The target is a BAG domain-containing protein from Chromatiaceae, and the sequence used here may be a single domain of it.

Target sequence: MSMPAIQEQFPTTQVHSIESSPSTHDGSDHEQGWGLQRQQIAQHLLRDVETQRLPEALAIRKQVFSGEPITTAESDILAQMVKTVDQAAALMDDEQDLGNVRRGVAKLRDEILARASLN

Starting design, a 91-residue minibinder: DKELFKKLFEKLEKYVSPEHRDIFRLIAAFIMNRMKEIAEAGKENPDKYKRLVEEIMLKLEIIRDILINSEEGEKIMEELMEFFERFVEEQ

Backbone model:
Amino acid sequence: MSMPAIQEQFPTTQVHSIESSPSTHDGSDHEQGWGLQRQQIAQHLLRDVETQRLPEALAIRKQVFSGEPITTAESDILAQMVKTVDQAAALMDDEQDLGNVRRGVAKLRDEILARASLN
Amino acid sequence: DKELFKKLFEKLEKYVSPEHRDIFRLIAAFIMNRMKEIAEAGKENPDKYKRLVEEIMLKLEIIRDILINSEEGEKIMEELMEFFERFVEEQ
């Protein structure tokens, strides 16, 4: 059985080894499978941001804009949100919409941190 | 069709308060990405298709909630909803 990159070791082996493997019927399989796999992983990461990280960030924003300080855990949530989008962007072709998502989450993080520094 | 939907978001942005415009742009960008996923997937997986449509509808409700009250803004919002409905029917 070939080793598609279905395993959950993404954090450690993202560089090169989309293991490529083998398939035995290689060239065309490789070309189509690789692009589709990258797109599927990137869309999974974006869904996590949309459904988990973004709601958390918006809640943090509301709290900070009401005058509350930001905690280290909350700051880490904002950093994780941006990092996850950057990871998704690295997997996909440059799409204007994904570039807008990258810029948008970075602006959201920066806005929250800037306001928190004034509280 | 992608350009038309984007133009509607650009028109609608004028009716979002300045403090929410970056959030508006972010939500619009997520919607555009999900619409691309719907177009690529089609209705071959009905449960996934239904979920994607529902997720976009929720984001459109967020946009509606951050609009300032105006007749023109609501009219543009209705155009956006109608465009999305046509997009869904054409898949």
């Amino acid at each position: 059985m070939s080793m598609p990159a279905i395993q959950e070791q993404f954090p450690t082996t993202q560089v090169h080894s989309i293991e490529s493997s083998p398939s035995t019927h290689d060239g065309s399989d490789h070309e189509q499978g690789w692009g589709l796999q990258r797109q599927q992983i990137a869309q999974h990461l974006l869904r996590d941001v949309e459904t988990q990280r973004l709601p958390e960030a918006l809640a943090i924003r509301k709290q900070v804009f009401s005058g509350e300080p930001i905690t280290t855990a909350e700051s880490d949530i904002l950093a994780q949100m941006v990092k996850t989008v950057d990871q998704a962007a690295a997997l996909m072709d440059d799409e204007q919409d994904l570039g807008n998502v990258r810029r948008g989450v970075a602006k959201l993080r920066d806005e929250i941190l800037a306001r928190a520094s004034l509280n | 069709d992608k350009e038309l939907f984007k133009k509607l978001f650009e028109k609608l942005e004028k009716y979002v308060s300045p403090e929410h415009r970056d959030i508006f742009r972010l939500i619009a960008a997520f919607i555009m990405n999900r619409m691309k996923e719907i177009a690529e997937a089609g209705k071959e997986n009905p449960d996934k298709y239904k979920r994607l449509v529902e997720e976009i509808m929720l984001k459109l409700e967020i946009i509606r909630d951050i609009l300032i009250n105006s007749e023109e803004g609501e009219k543009i919002m209705e155009e956006l909803m109608e465009f999305f409905e046509r997009f869904v029917e054409e898949q």

The site is mostly helical. Target residues L46, L54, L58, L98, V101, G104, V105 and L108 form a nonpolar surface, bordered by polar side chains including Q43, R47, E50, R61, E95, D97 and E111. The binder lays its second helix along it, with further contacts from the preceding loop and the first and third helices.

All structures and outcomes here come from computation, and none has been measured in an experiment. Each step mutates the parent sequence, the best design so far, and its mutations carry forward only if it scores above that parent.

## Step 1: positions 26 and 52

The mutations are L to W at position 26 and L to Q at position 52. Binder L26 rests on target V101, G104 and V105, while L52 only grazes target R47. The variant scores below the parent sequence, and the model cannot place it reliably. Tryptophan may be too bulky for a spot so close to the target helix, though the change at 52 could also contribute.

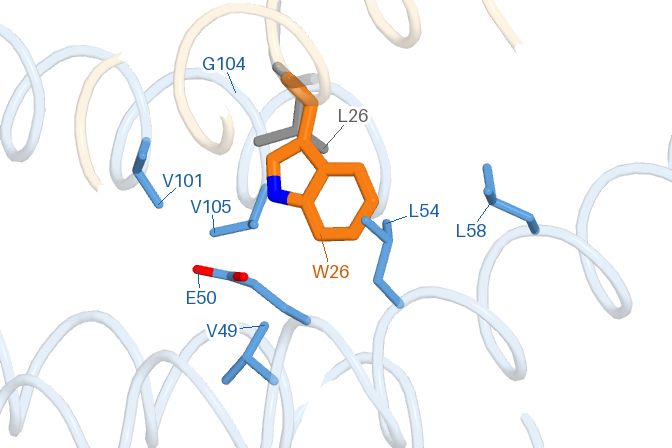
L to W at position 26, overlaid on the parent's pose near target V101, G104 and V105, with the old side chain gray, the new one orange and target residues blue. Each close-up shows one of several predicted models, with close polar atoms joined by dashes; the discussion ignores those that don't recur across predictions.

## Step 2: positions 30 and 32

Next come F to M at position 30 and M to L at position 32. Binder F30 lies against target E50, L54 and V101, and M32 brushes target D97. The pair is predicted to strengthen binding greatly and is kept. M30 meets the same partners, L32 has no stable contact, and binder K36 gains a salt bridge to target D94. Flexible methionine may fit better than a rigid ring, but neither mutation is tested alone.

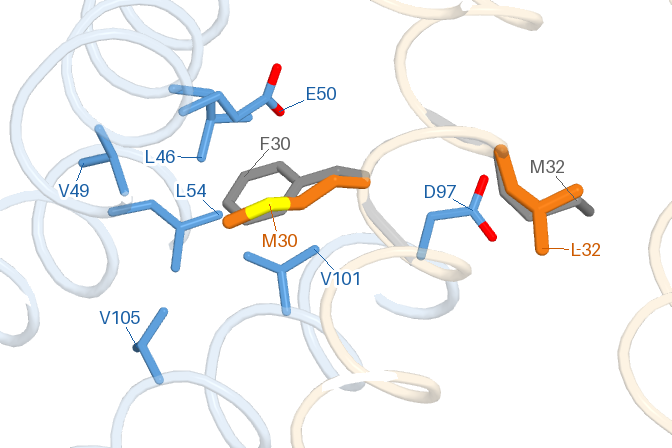
F to M at position 30 and M to L at position 32, with target E50, L54, D97 and V101.

## Step 3: positions 22 and 26

This step combines D to F at position 22 with L to Y at position 26. Binder D22 is just within reach of target K107, and L26 sits on target V101, G104 and V105. Predicted binding is much worse, with no dependable pose. A ring at 26 may again crowd the target, and phenylalanine at 22 removes a charge from a polar edge.

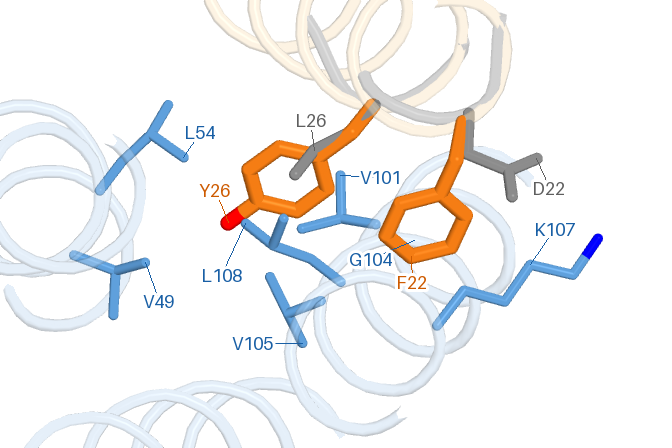
D to F at position 22 and L to Y at position 26, overlaid on the parent's pose near target V101, G104, V105 and K107.

## Step 4: positions 25 and 76

The variant carries R to Y at position 25 and I to L at position 76. Binder R25 lies near the similarly charged target K107, while I76, in the fourth helix, has no lasting target contact. It scores above the parent sequence and replaces it. Neither new residue holds a target contact, but binder D22 now leans on K107, and binder E40 loses a hydrogen bond to target Q39. Relief of charge repulsion is a plausible cause, although L76 may also matter.

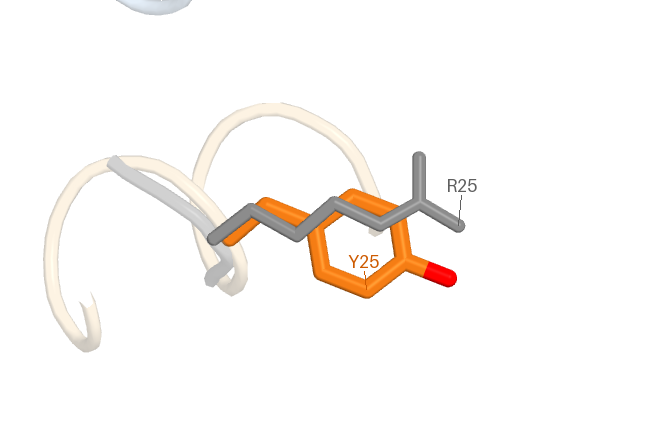
R to Y at position 25, with no target residue near enough to be drawn.

## Step 5: positions 36 and 55

Here the mutations are K to R at position 36 and E to R at position 55. Binder K36 now only skims target D97. Binder E55 touches target R47 and T51, forming a salt bridge with R47 while lying near target E50. The pair is predicted to be strongly deleterious, and the binding mode becomes uncertain. Reversing the charge at 55 probably turns attraction to R47 into repulsion.

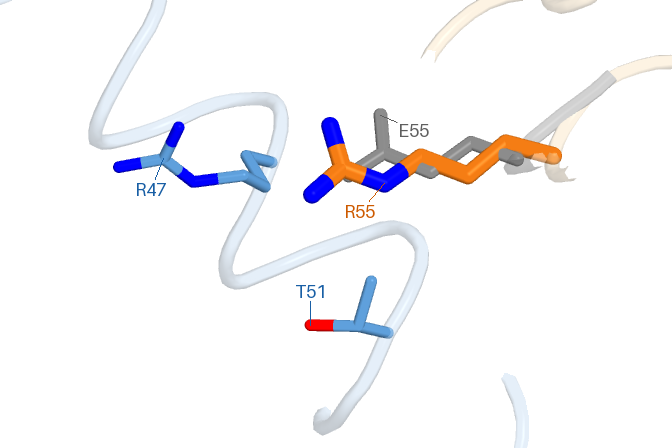
E to R at position 55, with target R47 and T51.

## Step 6: positions 34 and 36

R to K at position 34 is paired with K to L at position 36. Binder R34 makes a hydrogen bond to target Q43 and a salt bridge to target E50, and K36 lightly touches target D97. The result scores far below the parent sequence. K34 keeps the salt bridge but loses Q43, and L36 grazes target E95. Arginine's broad, branched tip may be needed to serve both partners, and leucine may be ill suited to an acidic patch.

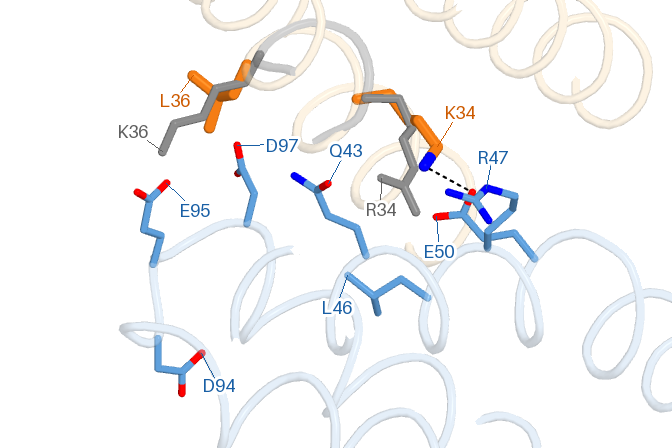
R to K at position 34 and K to L at position 36, with target Q43, E50, E95 and D97.

## Step 7: positions 36 and 37

This variant has K to A at position 36 and E to Q at position 37. Binder K36 has its marginal contact with target D97, and E37 rests on target Q43. The change is predicted to be neutral, so the parent sequence stays. A36 has no stable partner, while Q37 stays against Q43 and adds a hydrogen bond to it. Either both mutations matter little or they offset each other.

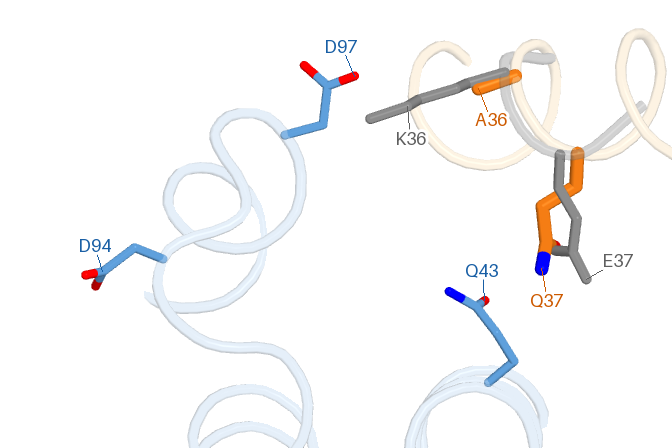
K to A at position 36 and E to Q at position 37, with target Q43, D94 and D97.

## Step 8: positions 11 and 33

The mutations are K to R at position 11 and N to F at position 33. Binder K11 has no regular target contact, and N33 only just reaches target L46 and D97. This design is predicted to bind better and becomes the parent sequence. F33 nestles against target L46, M92, D97 and L98, whereas R11 still has no partner. The likelier source of the gain is the ring, covering nonpolar surface that asparagine left open.

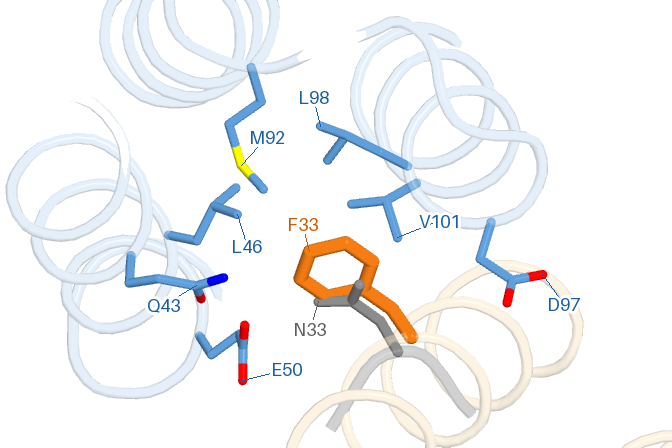
N to F at position 33, with target L46, M92, D97, L98 and V101.

## Step 9: positions 23 and 30

I to L at position 23 comes with M to G at position 30. Binder I23 lies on target L58 and R61, and M30 on target E50, L54 and V101. The variant scores far below the parent sequence and has no trustworthy pose. Glycine removes a central side chain and tends to destabilize helices, so it is the stronger suspect over the conservative change at 23.

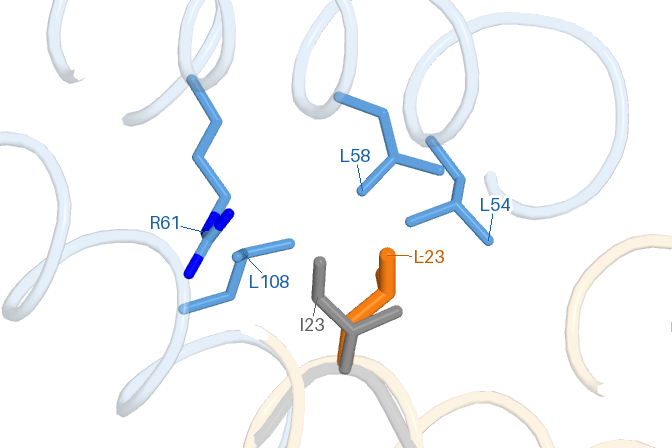
I to L at position 23, overlaid on the parent's pose near target L54, L58, R61 and L108.

## Step 10: positions 36 and 51

This step makes K to H at position 36 and R to Y at position 51. In the current parent, binder K36 forms a salt bridge with target E95, and R51 lies against target R47 despite their shared charge. The mutations are predicted to weaken binding. H36 only brushes target E95 and D97, while Y51 stays against R47. Losing the salt bridge may outweigh any relief of repulsion, though the neutral result with alanine at 36 in an earlier parent leaves this uncertain.

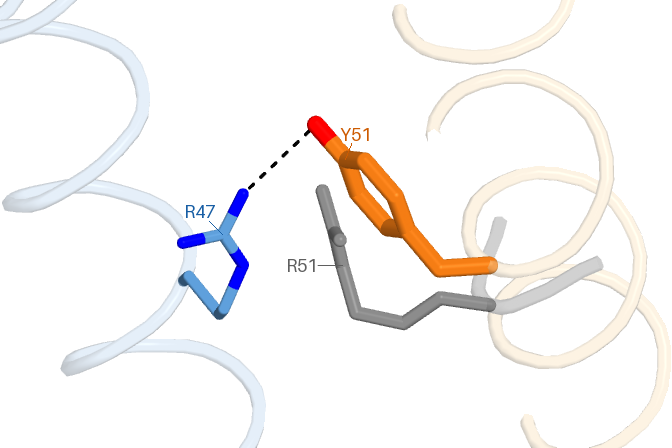
R to Y at position 51, with target R47.

## Step 11: positions 22 and 37

The pair here is D to W at position 22 and E to N at position 37. Binder D22 forms a salt bridge with target K107 and sits near target E111, while E37 grazes target Q43. Predicted binding is much weaker. W22 touches K107 without the charge pairing, N37 still grazes Q43, and binder E19 comes off target F65. The lost salt bridge and added bulk at 22 may both be costly.

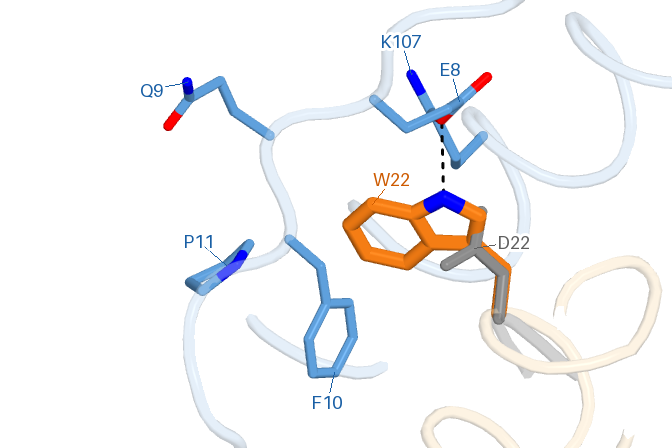
D to W at position 22, with the parent overlaid on the new pose, near target E8, Q9, F10, P11 and K107.

## Step 12: positions 29 and 59

A to L at position 29 joins K to N at position 59. Binder A29 fits against target N100 and V101, and K59 lies along target E50 in a salt bridge. The variant is predicted to bind far worse, and its placement is unreliable. Leucine may not fit where alanine does, and asparagine is too short and lacks the charge to replace lysine.

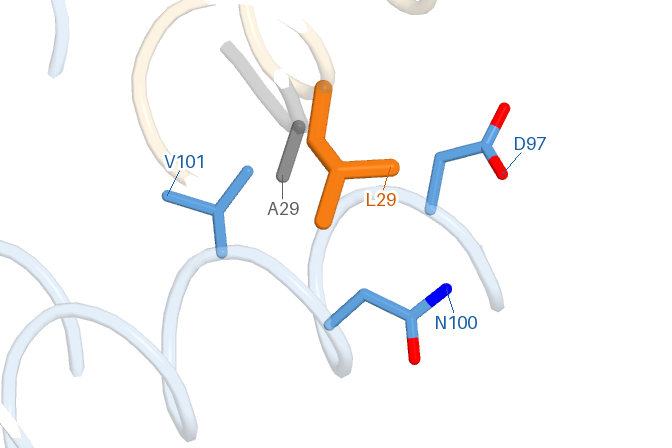
A to L at position 29, with target D97, N100 and V101.

## Step 13: positions 20 and 59

The mutations are H to W at position 20 and K to Y at position 59. Binder H20, in the loop, makes slight contact with target R61, and K59 pairs with target E50. This combination scores well below the parent sequence, a large drop that leaves no credible pose. Tyrosine cannot form the E50 salt bridge, and tryptophan could disturb the loop.

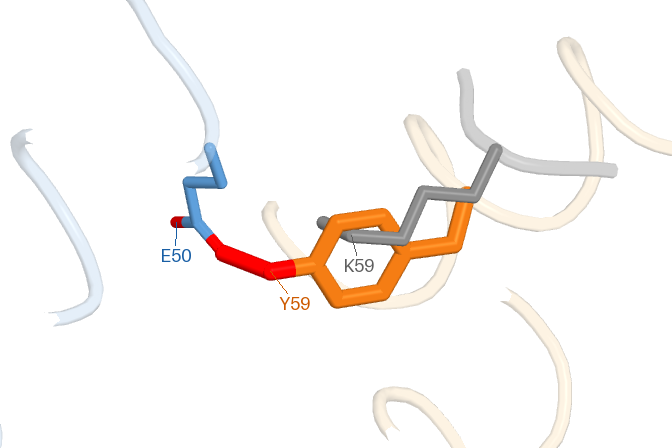
K to Y at position 59, with target E50.

## Step 14: positions 19 and 59

Now E to I at position 19 accompanies K to R at position 59. Binder E19 touches target F65 and hydrogen-bonds through its backbone to target R61, while K59 pairs with target E50. The effect is predicted to be strongly deleterious. R59 retains the salt bridge, and I19 keeps the backbone bond but leaves F65. Binder H20 gains a hydrogen bond to R61 and I23 reaches target L108, but binder K2 and D22 lose their salt bridges to target D97 and K107. These scattered changes suggest a subtly altered fit, which either mutation could cause.

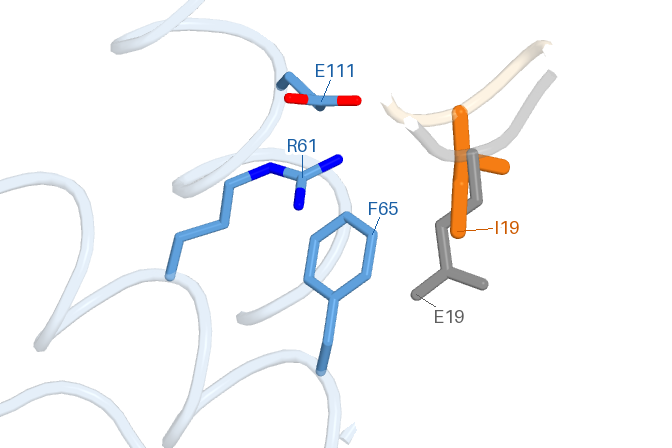
E to I at position 19, with target R61, F65 and E111.

## Step 15: positions 2 and 26

This variant combines K to R at position 2 and L to E at position 26. Binder K2 forms a salt bridge with target D97, and L26 covers target V101, G104 and V105. It scores far below the parent sequence, and no pose is well supported. Arginine preserves the charge at 2, so the likelier problem is the cost of burying glutamate against nonpolar surface.

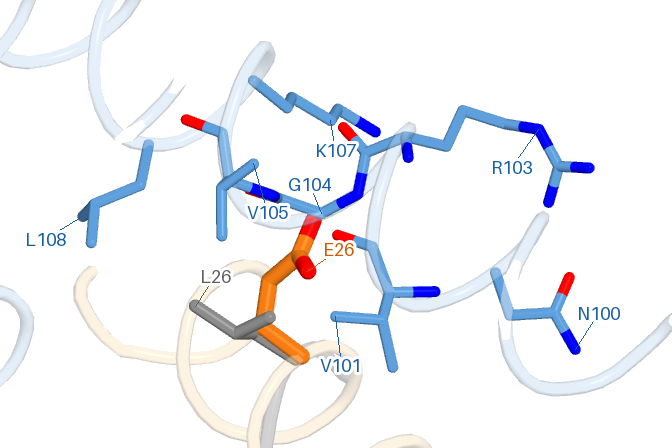
L to E at position 26, overlaid on the parent's pose near target V101, G104, V105 and L108.

## Step 16: positions 21 and 26

R to F at position 21 is made together with L to M at position 26. Binder R21 has no persistent target contact, and L26 rests on target V101, G104 and V105. The pair is predicted to be beneficial and is carried forward. M26 keeps G104 and V105, gives up V101 and reaches target L54 and L108. Binder D22 moves from target K107 to a salt bridge with target R61, also touching L108 and E111. Slender methionine may reach further without crowding, though F21, which has no stable target contact, could help indirectly.

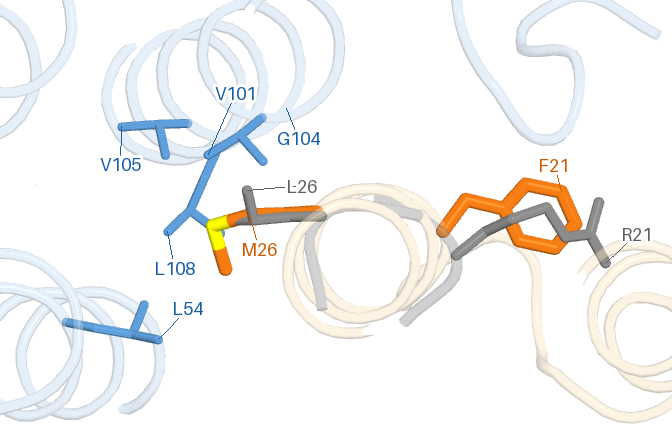
R to F at position 21 and L to M at position 26, with target L54, V101, G104, V105 and L108.

## Step 17: positions 20 and 22

The mutations are H to S at position 20 and D to A at position 22. Binder H20 brushes target R61, while D22 forms a salt bridge with it and touches target L108 and E111. The variant is predicted to bind much worse, and its pose shifts. S20 still brushes R61, and A22 touches target K107, L108 and E111 with no salt bridge. Binder Y25 meets target G104 as F33 leaves target V101. Aspartate at 22 may help hold the helix in register.

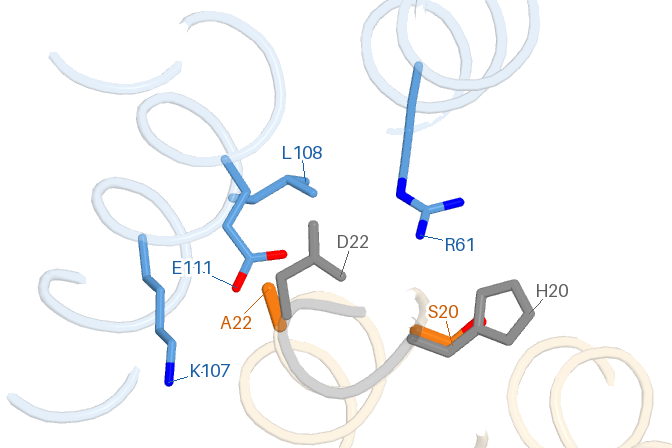
H to S at position 20 and D to A at position 22, with target R61, K107, L108 and E111.

## Step 18: positions 26 and 40

M to L at position 26, a reversion, comes with E to K at position 40. Binder M26 contacts target L54, G104, V105 and L108, and E40 has no regular partner. The variant scores about level with the parent sequence and is not adopted. L26 loses only L54, and K40 stays clear of the target. Binder K36 switches from target E95 to D97, and F33 loses target V101. Leucine and methionine appear similarly acceptable, which cautions against crediting step 16 to methionine alone.

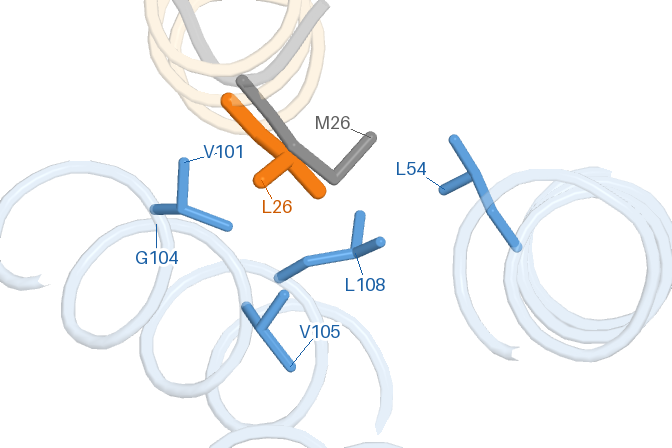
M to L at position 26, with target L54, V101, G104, V105 and L108.

## Step 19: positions 40 and 80

E to K at position 40 is now paired with L to I at position 80, in the fourth helix. Neither binder E40 nor L80 holds a target contact. The variant scores far below the parent sequence. The new residues have no stable partners either, yet binder D22 loses target R61 and L108, and E19 loses target F65. Binder K36 gains a salt bridge to target D97, and E55 settles against target R47. Direct contacts do not explain the drop. Since K40 appeared in a neutral variant, isoleucine may be disturbing the binder's own packing.

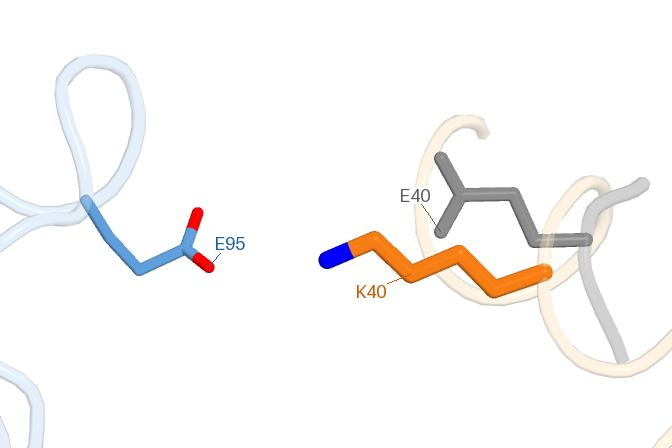
E to K at position 40, with the parent overlaid on the new pose, near target E95.

## What the target asks of a binder

The best design comes from step 16 and also carries the mutations of steps 2, 4 and 8. It scores far above the starting design, and its interface is modelled with confidence.

Final sequence: DKELFKKLFERLEKYVSPEHFDIFYMIAAMILFRMKEIAEAGKENPDKYKRLVEEIMLKLEIIRDILINSEEGEKLMEELMEFFERFVEEQ

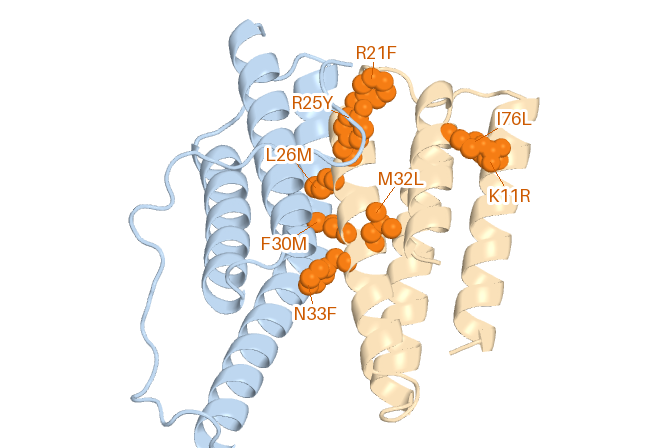
The final complex, with the target pale blue, the binder pale orange and side chains that differ from the start as orange spheres.

The predictions favor a nonpolar stripe along the binder's second helix, sized to the surface beneath it. Binder I23 covers target L58 and R61, methionine or leucine at 26 lies over target G104, V105 and L108, and a small alanine at 29 fits against target N100 and V101. Methionine at 30 spans target E50, L54 and V101, and phenylalanine at 33 covers target L46, L98 and V101.

Around that stripe, they favor complementary charges: binder D22 near target R61 or K107, binder R34 with target Q43 and E50, binder K59 with E50, and binder E55 with target R47. Binder E19 holds the loop against target R61 and F65. Binder K2 and K36 face the target's acidic D97 and E95, although the partner of K36 varies.

The changes to avoid are large rings or an acid at 26, extra bulk at 29, glycine at 30, loss of the acid at 22 and a positive charge at 55. Even conservative replacements at 34, 59 and 80 appear in variants predicted to bind far worse. Because every step changes two residues, these preferences are inferences, best supported at 22, 26 and 59, where several substitutions point the same way.